# Tuning an antibody Fv against the bacterial protein NIDE3568

The target is the bacterial UPF0235 protein NIDE3568, or possibly one domain of it: MREPQATEREQAVRATSEGVTISVHVQPKASRSECAGLHGHAVKIRIAAPPADGAANAELCRFLARCCEVPLSAVHILSGAGSRQKRVLVKGRTAEQVRAQLHLE

The starting binder is an antibody Fv: VH: QVQLQESGPGLVKPSQTLSLTCSFSGFSLPIKRLIFGWIRQPSGKGLEWLAHIRMTGFKRYNPSLKSRLTISKDTSKNQVSLKITSVTAADTAVYFCAHLKPYEMYFDYWGQGTLVTVSS VL: DIQMTQSTSSLSASVGDRVTITCRASQSISGEVNWYQQKPGKAVKLLIYYASKLYSGVPSRFSGSGSGTDYTLTISSLQQEDFATYFCQQYYQPSLTFGQGTKLEIK

A model of the two together, with the target as the first chain:
Amino acid sequence: MREPQATEREQAVRATSEGVTISVHVQPKASRSECAGLHGHAVKIRIAAPPADGAANAELCRFLARCCEVPLSAVHILSGAGSRQKRVLVKGRTAEQVRAQLHLE
Amino acid sequence: QVQLQESGPGLVKPSQTLSLTCSFSGFSLPIKRLIFGWIRQPSGKGLEWLAHIRMTGFKRYNPSLKSRLTISKDTSKNQVSLKITSVTAADTAVYFCAHLKPYEMYFDYWGQGTLVTVSS
Amino acid sequence: DIQMTQSTSSLSASVGDRVTITCRASQSISGEVNWYQQKPGKAVKLLIYYASKLYSGVPSRFSGSGSGTDYTLTISSLQQEDFATYFCQQYYQPSLTFGQGTKLEIK
Repeated sequence: MREPQATEREQAVRATSEGVTISVHVQPKASRSECAGLHGHAVKIRIAAPPADGAANAELCRFLARCCEVPLSAVHILSGAGSRQKRVLVKGRTAEQVRAQLHLE
Repeated sequence: QVQLQESGPGLVKPSQTLSLTCSFSGFSLPIKRLIFGWIRQPSGKGLEWLAHIRMTGFKRYNPSLKSRLTISKDTSKNQVSLKITSVTAADTAVYFCAHLKPYEMYFDYWGQGTLVTVSS
Repeated sequence: DIQMTQSTSSLSASVGDRVTITCRASQSISGEVNWYQQKPGKAVKLLIYYASKLYSGVPSRFSGSGSGTDYTLTISSLQQEDFATYFCQQYYQPSLTFGQGTKLEIK
């Protein structure tokens, strides 16, 4: 058994001067939105929305805001809006808090 | 089997602080994954969410009541508590403790509730 | 805050009837609504989550539907034990709010 998850979750969820960035792999068209854990250096998140970028992106931001207990306005997609691979900024929490609330520990 | 039990004072005088405790047991998840909320219901009226706390420590309050509410946890006793300051007759209600499911944000397990009456 | 309005406070029906209870949100909530049943002297029970998904152990005569601002709970064939008050609850915003409740009375 490997121990790479500590390094992987530190790379997937990182503190920055503006907040916490999360590397996300999105799986749309799920029956419910949920965090499916680490997948390499990204957090796999299933999204209960069609794959059209606008719907899945809106649901992703609402899901992360809900998980992290922050206002929706504190969650921003920094890159990858049209891609399943995204970087998302969450303001108002620490990286340790975000990892705990996404159950990555 | 999951159990939630509210404990409260029954009767509280106006202007005093109302203190409630919820004892929980029987969850199969690690305690840090649990979220508990307080909901109240005045006689013959609807449900009002008051606050919830993640057992990691994060708290959220109903904004209309936030200045009077304090939610807390005691992980060693498997308890969460709620305090409401400066109570009036409008705070007379049945108070429920409930488990809040993360991600889907529903209350899947409820206590049976405890009546608190605010009266002189 | 998002207001959840259940315009009917009390509804009478007979065993076997199809019953529909409505809930309107003050803004679009993308299906992020749950439904609960409350009987006197008993713990509140979750029935439906995410607008239409049946919670485990809930009888199949219960169903939910809706989109945008308008959501419904349906009981396809009312049973004697379905006498209760029913509440909707939104979670689109972090400030959770409930509807005022609809009391279902069996004739």

Every verdict on binding comes from a modelled interface, so structures and outcomes alike are computed, not measured. Numbering is sequential along each chain rather than following an antibody scheme. Binder residues are labelled VH or VL, and unlabelled residues belong to the target.

The site mixes charges with nonpolar surface. Helix residues R62 and R66 form salt bridges with VL E32, while loop residue R32 pairs with VH E104. The acidic loop residue E69 meets VH H52, VH R54 and VH R60, all from CDR-H2. From CDR-H3, VH Y103 rests against C35, F63, C67 and H103. The starting Fv is the current lead until a design outperforms it.

## Design 1: VH R54S

VH R54S underperforms the current lead in silico by a wide margin. The arginine forms a salt bridge with E69, hydrogen-bonds to the backbone of R66 and C67, and lies against Q101. Serine has neither the charge nor the reach for this, which probably explains the drop, although the variant cannot be placed reliably on the target.

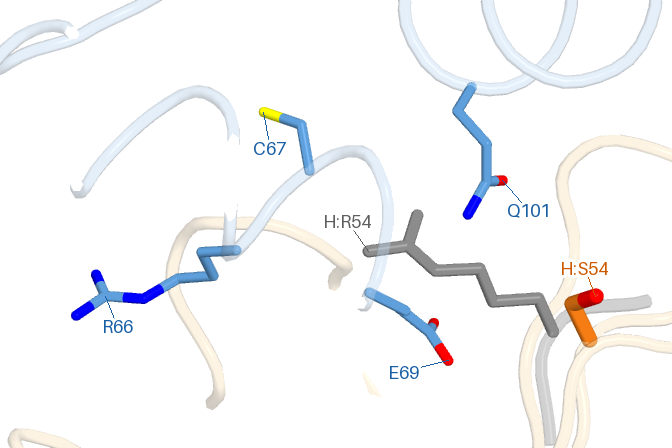
VH R54S near target R66, C67, E69 and Q101, with the old side chain gray, the new one orange and the target's residues blue. Dashes in these pictures mark polar contacts in a single prediction; some don't hold up in repeat predictions, and the text doesn't count them.

## Design 2: VH R54F

With VH R54F, the Fv again badly underperforms in silico, and its binding geometry is uncertain. Phenylalanine offers bulk, but its ring supplies neither a positive charge nor hydrogen-bond donors. Together, the two substitutions suggest that this position needs arginine's polar end, and VH R54 stays.

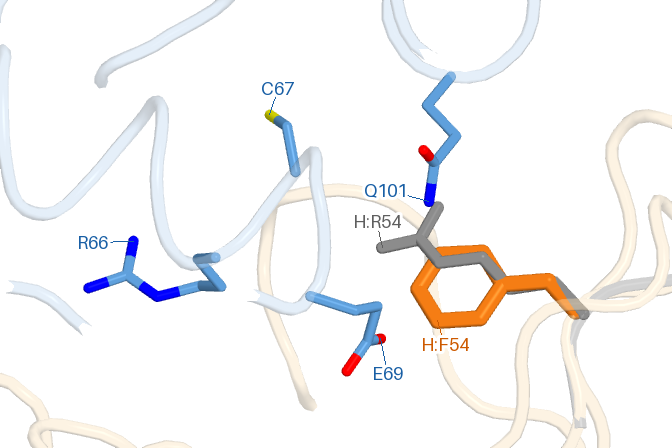
VH R54F laid onto the earlier design's pose, beside target R66, C67, E69 and Q101.

## Design 3: VH R33Y/R60S with VL S30N

Combining VH R33Y/R60S with VL S30N roughly matches the current lead in silico. In CDR-H1, VH Y33 leans on H103 as the arginine does. VH S60 gives up a salt bridge with E69 but still hydrogen-bonds to it, and removes a positive charge near R93. VL position 30 makes no lasting contact either way. The mutations may be individually neutral or may cancel out, and none is carried forward here.

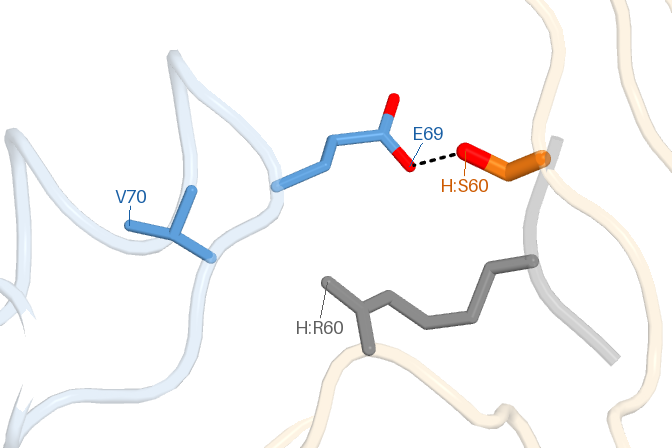
VH R60S with target E69 and V70.

## Design 4: VH R60N

VH R60N underperforms in silico and is dropped. The arginine holds E69 through both a salt bridge and a hydrogen bond to its backbone. Losing that grip may outweigh any relief of repulsion from R93, but there is no dependable model of what the asparagine does.

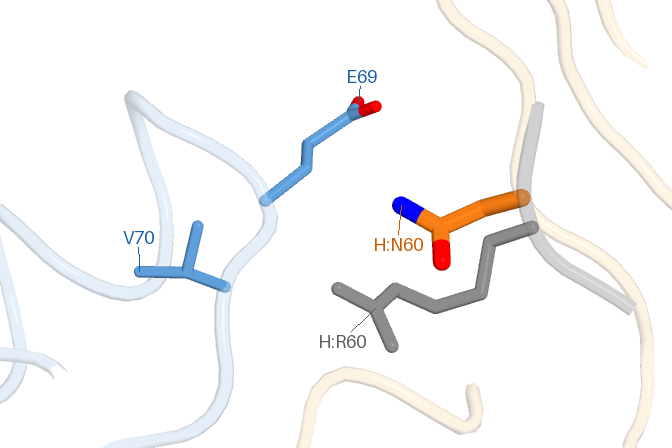
VH R60N beside target E69 and V70.

## Design 5: VH M105R

VH M105R outperforms in silico and becomes the current lead. This CDR-H3 methionine only lies against R66. Arginine, also long and flexible, keeps that contact and reaches E69 to form a salt bridge, a likely source of the gain. Elsewhere, VL P94 settles against E69 and V70, and VH Y103 picks up E34.

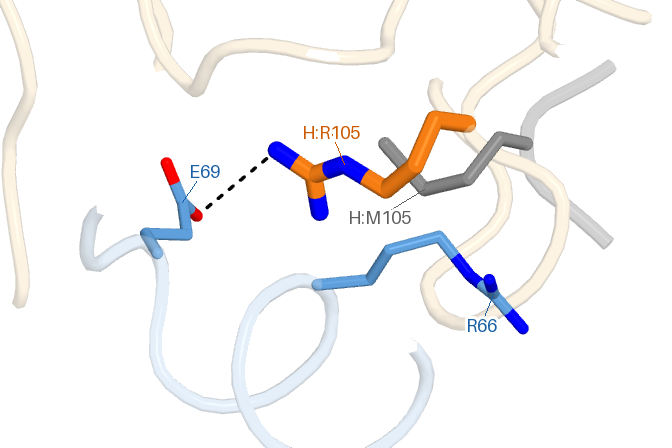
VH M105R with target R66 and E69.

## Design 6: VH H52K/R60W/Y103I

The triple mutation VH H52K/R60W/Y103I underperforms severely in silico and is discarded. In the current lead, VH H52 and VH R60 both hydrogen-bond to E69, while VH Y103 spreads across E34, C35, F63, C67 and H103. Two well-connected parts of the interface therefore change at once. No trustworthy complex emerges, and the loss cannot be assigned to any single mutation.

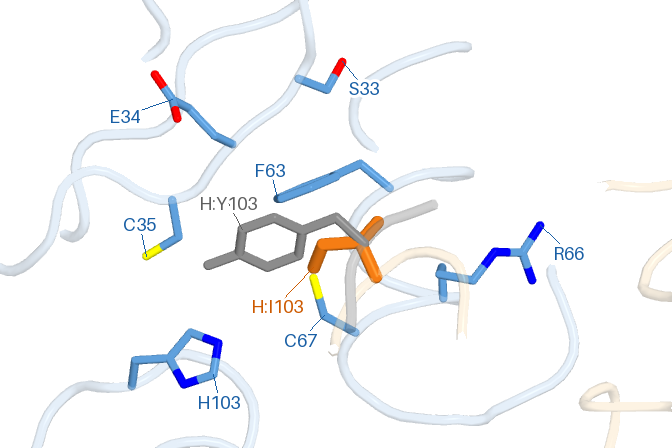
VH Y103I among target E34, C35, F63, R66, C67 and H103.

## Design 7: VH R60S

Made alone, VH R60S outperforms the current lead in silico and is kept alongside VH M105R. Serine hydrogen-bonds to E69 without putting a like charge beside R93. Nearby, VH R54 and VH T56 gain hydrogen bonds to the backbone of Q101 and A100, respectively, though VH Y103 loses some contacts.

With VH R105 now pairing with E69, the charge at VH position 60 may be dispensable. That would fit designs 3 and 4, where removing it without VH R105 brings no benefit.

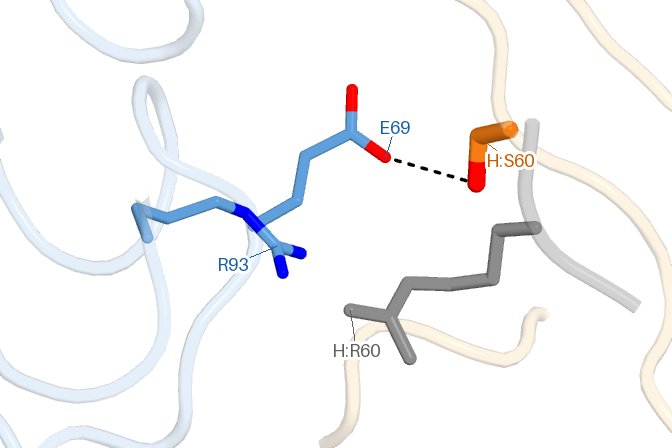
VH R60S near target E69 and R93.

## Design 8: VH R33Y

As a single mutation, VH R33Y strongly underperforms in silico, leaving the current lead in place. The arginine rests against H103, and the variant has no reliable docked arrangement. Tyrosine makes that same contact in design 3, so the contacts do not explain this result.

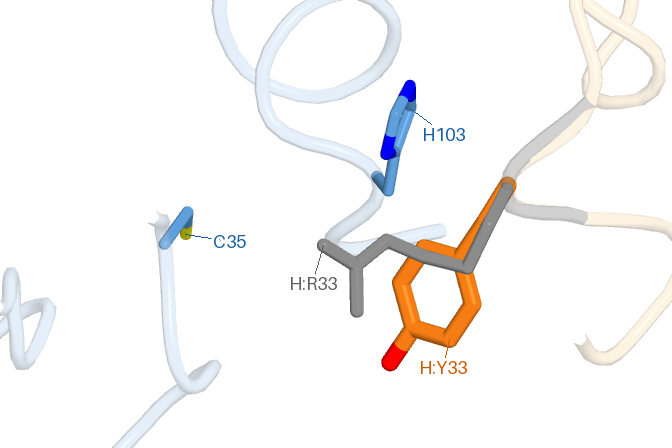
VH R33Y laid onto the earlier design's pose, with target C35 and H103.

## Design 9: VH P102N

VH P102N underperforms the current lead heavily in silico and is set aside. The CDR-H3 proline sits against H103, whereas asparagine only grazes R66, C67 and H103. VH R105 gains a hydrogen bond to the R66 backbone, but the CDR-H2 bonds to Q101 and A100 disappear. The Fv seems to trade useful packing for a polar group with no partner.

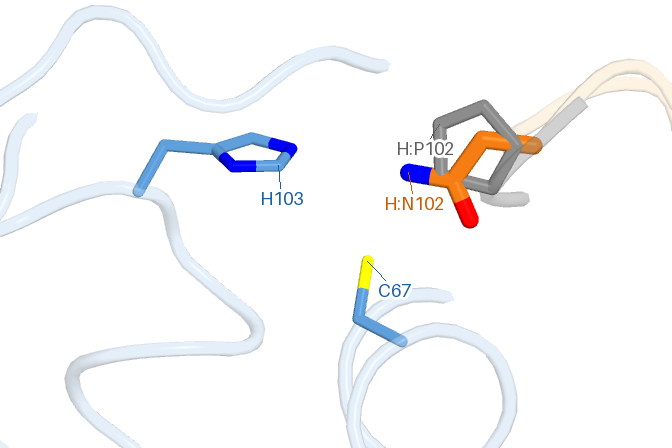
VH P102N next to target C67 and H103.

## Design 10: VH R33Y/K101N with VL Y91F

Together, VH R33Y/K101N and VL Y91F outperform in silico, and all three enter the current lead. Their direct contacts change little: VH Y33 stays on H103, VL F91 stays on R66, and VH N101 just brushes R32, where the lysine has no steady contact.

Around them, the interface shifts. VH K32 gains a hydrogen bond to the E105 backbone and VH Y103 gains packing against E34 and C35, while CDR-H2 loses contacts at A100 and Q101. No single mutation can take the credit, and design 8 suggests that VH Y33 depends on its company.

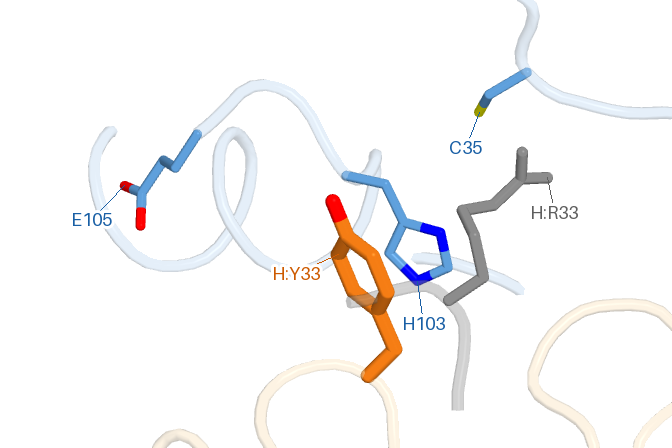
VH R33Y with target C35, H103 and E105.

## Design 11: VH E104W

In silico, VH E104W underperforms by a long way. The glutamate lies along R32 and forms a salt bridge with it. Tryptophan removes the complementary charge and adds a large ring. Either could be responsible, since the variant's placement is unresolved, and the glutamate is retained.

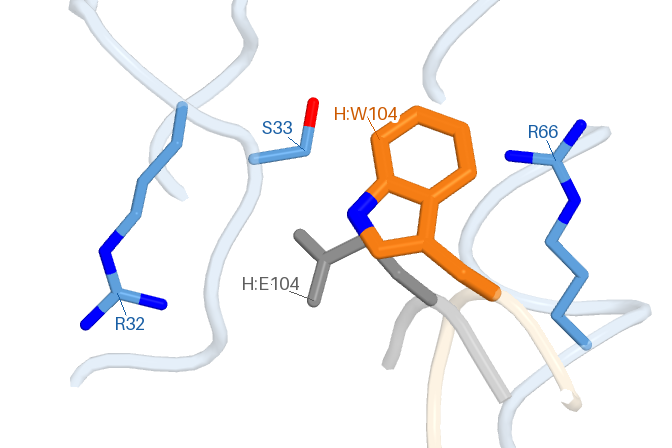
VH E104W near target R32, S33 and R66.

## Design 12: VH P102N

On the present background, VH P102N outperforms in silico and joins the current lead. Here the proline only skims R66, C67 and H103. Asparagine packs against H103 and hydrogen-bonds to both H103 and the Q101 backbone, although CDR-H3 loses some contact with R32.

The same mutation has the opposite effect in design 9, and only the mutations of design 10 separate the two backgrounds. They plausibly position the loop so that proline contributes less and an amide can find partners.

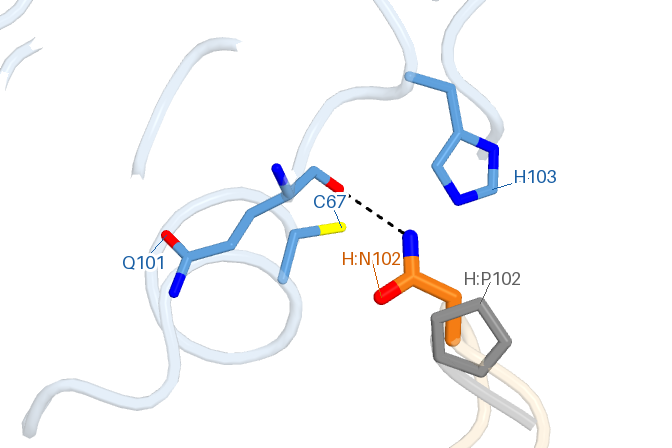
VH P102N with target C67, Q101 and H103.

## Design 13: VL P94N

VL P94N sharply underperforms the current lead in silico and is not kept. The CDR-L3 proline nestles against E69 and V70. Asparagine still touches E69 but swaps the V70 packing for a hydrogen bond to its backbone, while VH T56 and VH F58 lose contact with A100 and Q97, respectively. Proline's rigid, nonpolar ring may seat the Fv better than an added polar bond can.

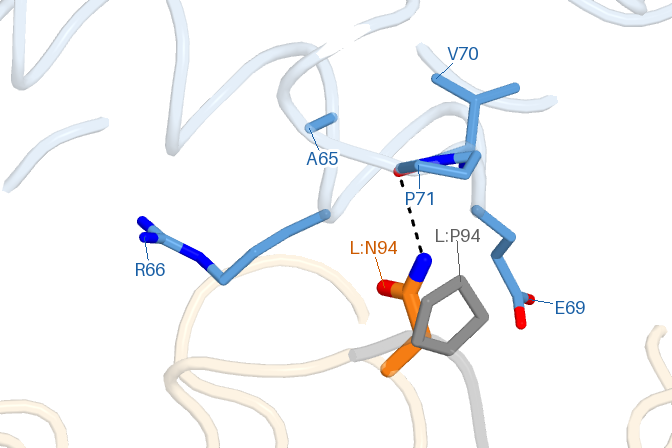
VL P94N beside target R66, E69, V70 and P71.

## Design 14: VL F91D

The VL F91D design greatly underperforms in silico, so phenylalanine remains. Its ring lies against R66, whereas aspartate forms a salt bridge and, through its own backbone, a hydrogen bond with that residue. Meanwhile VH Y103 changes partners and VH N102 loses its packing on H103. Since R66 already pairs with VL E32, another acid may add too little to repay the loss of an aromatic surface.

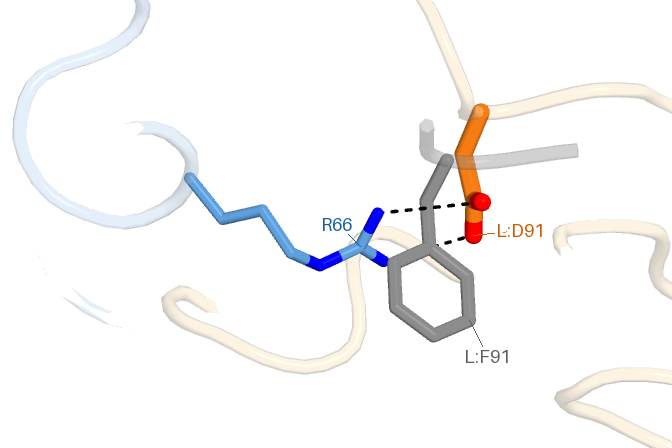
VL F91D with target R66.

## Design 15: VH F58M

VH F58M underperforms substantially in silico, and the current lead stands. Methionine keeps phenylalanine's contacts with E69, R93 and Q97 and even adds Q101. However, VH K32 and VH N102 lose their hydrogen bonds to the target backbone, and VH T56 leaves A100. A flat, rigid ring may brace this region better than a flexible chain.

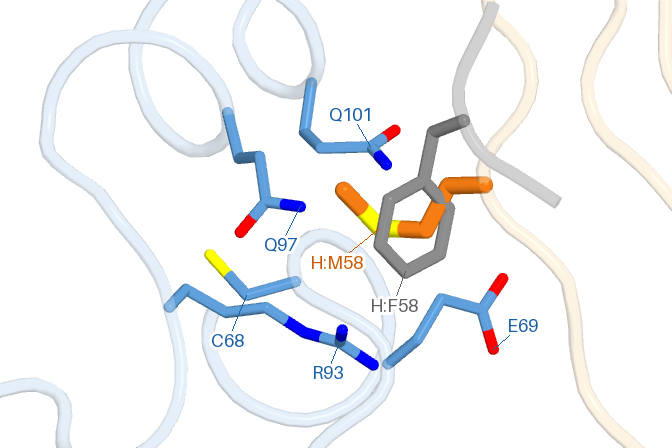
VH F58M among target E69, R93, Q97 and Q101.

## The resulting Fv

Design 12 is the best overall and far outperforms the starting Fv in silico, with a confidently predicted interface. It carries VH R33Y/R60S/K101N/P102N/M105R and VL Y91F.

Its sequence is: VH: QVQLQESGPGLVKPSQTLSLTCSFSGFSLPIKYLIFGWIRQPSGKGLEWLAHIRMTGFKSYNPSLKSRLTISKDTSKNQVSLKITSVTAADTAVYFCAHLNNYERYFDYWGQGTLVTVSS VL: DIQMTQSTSSLSASVGDRVTITCRASQSISGEVNWYQQKPGKAVKLLIYYASKLYSGVPSRFSGSGSGTDYTLTISSLQQEDFATYFCQQFYQPSLTFGQGTKLEIK

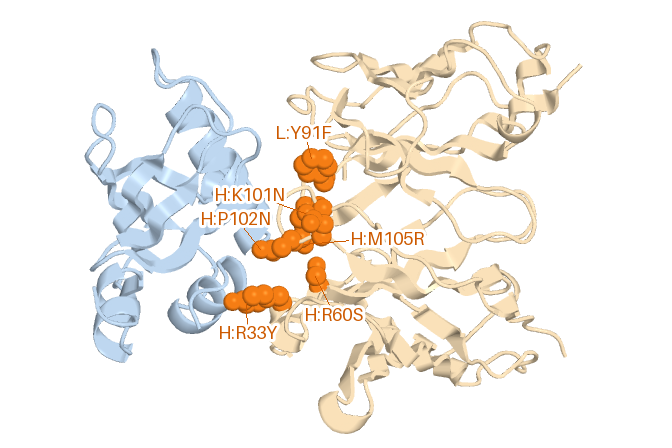
The whole final complex, with the target pale blue, the binder pale orange and the side chains that differ from the start as orange spheres.

## What this target wants from a binder

The predictions favor complementary charges on both sides of the site. Target E69 takes arginines at VH 54 and VH 105, supported by a hydrogen bond from VH H52. The basic residues take glutamates, with VH E104 meeting R32 and VL E32 meeting R62 and R66. Once VH R105 is present, a small neutral serine is preferred over arginine at VH 60, near R93.

Rings carry much of the modelled packing: VH F58 against R93 and Q97, VL F91 against R66, and VL P94 against E69 and V70. VH Y103 covers C35, F63 and C67, though it is never mutated alone. Near H103, VH Y33 and a hydrogen-bonding VH N102 are favored in the company of VH N101 and VL F91, but each does poorly when introduced alone on the preceding background.

The predictions argue against removing the charge at VH 54 or VH 104, and against exchanging well-seated rings for flexible or polar side chains, even when the replacement gains a contact of its own.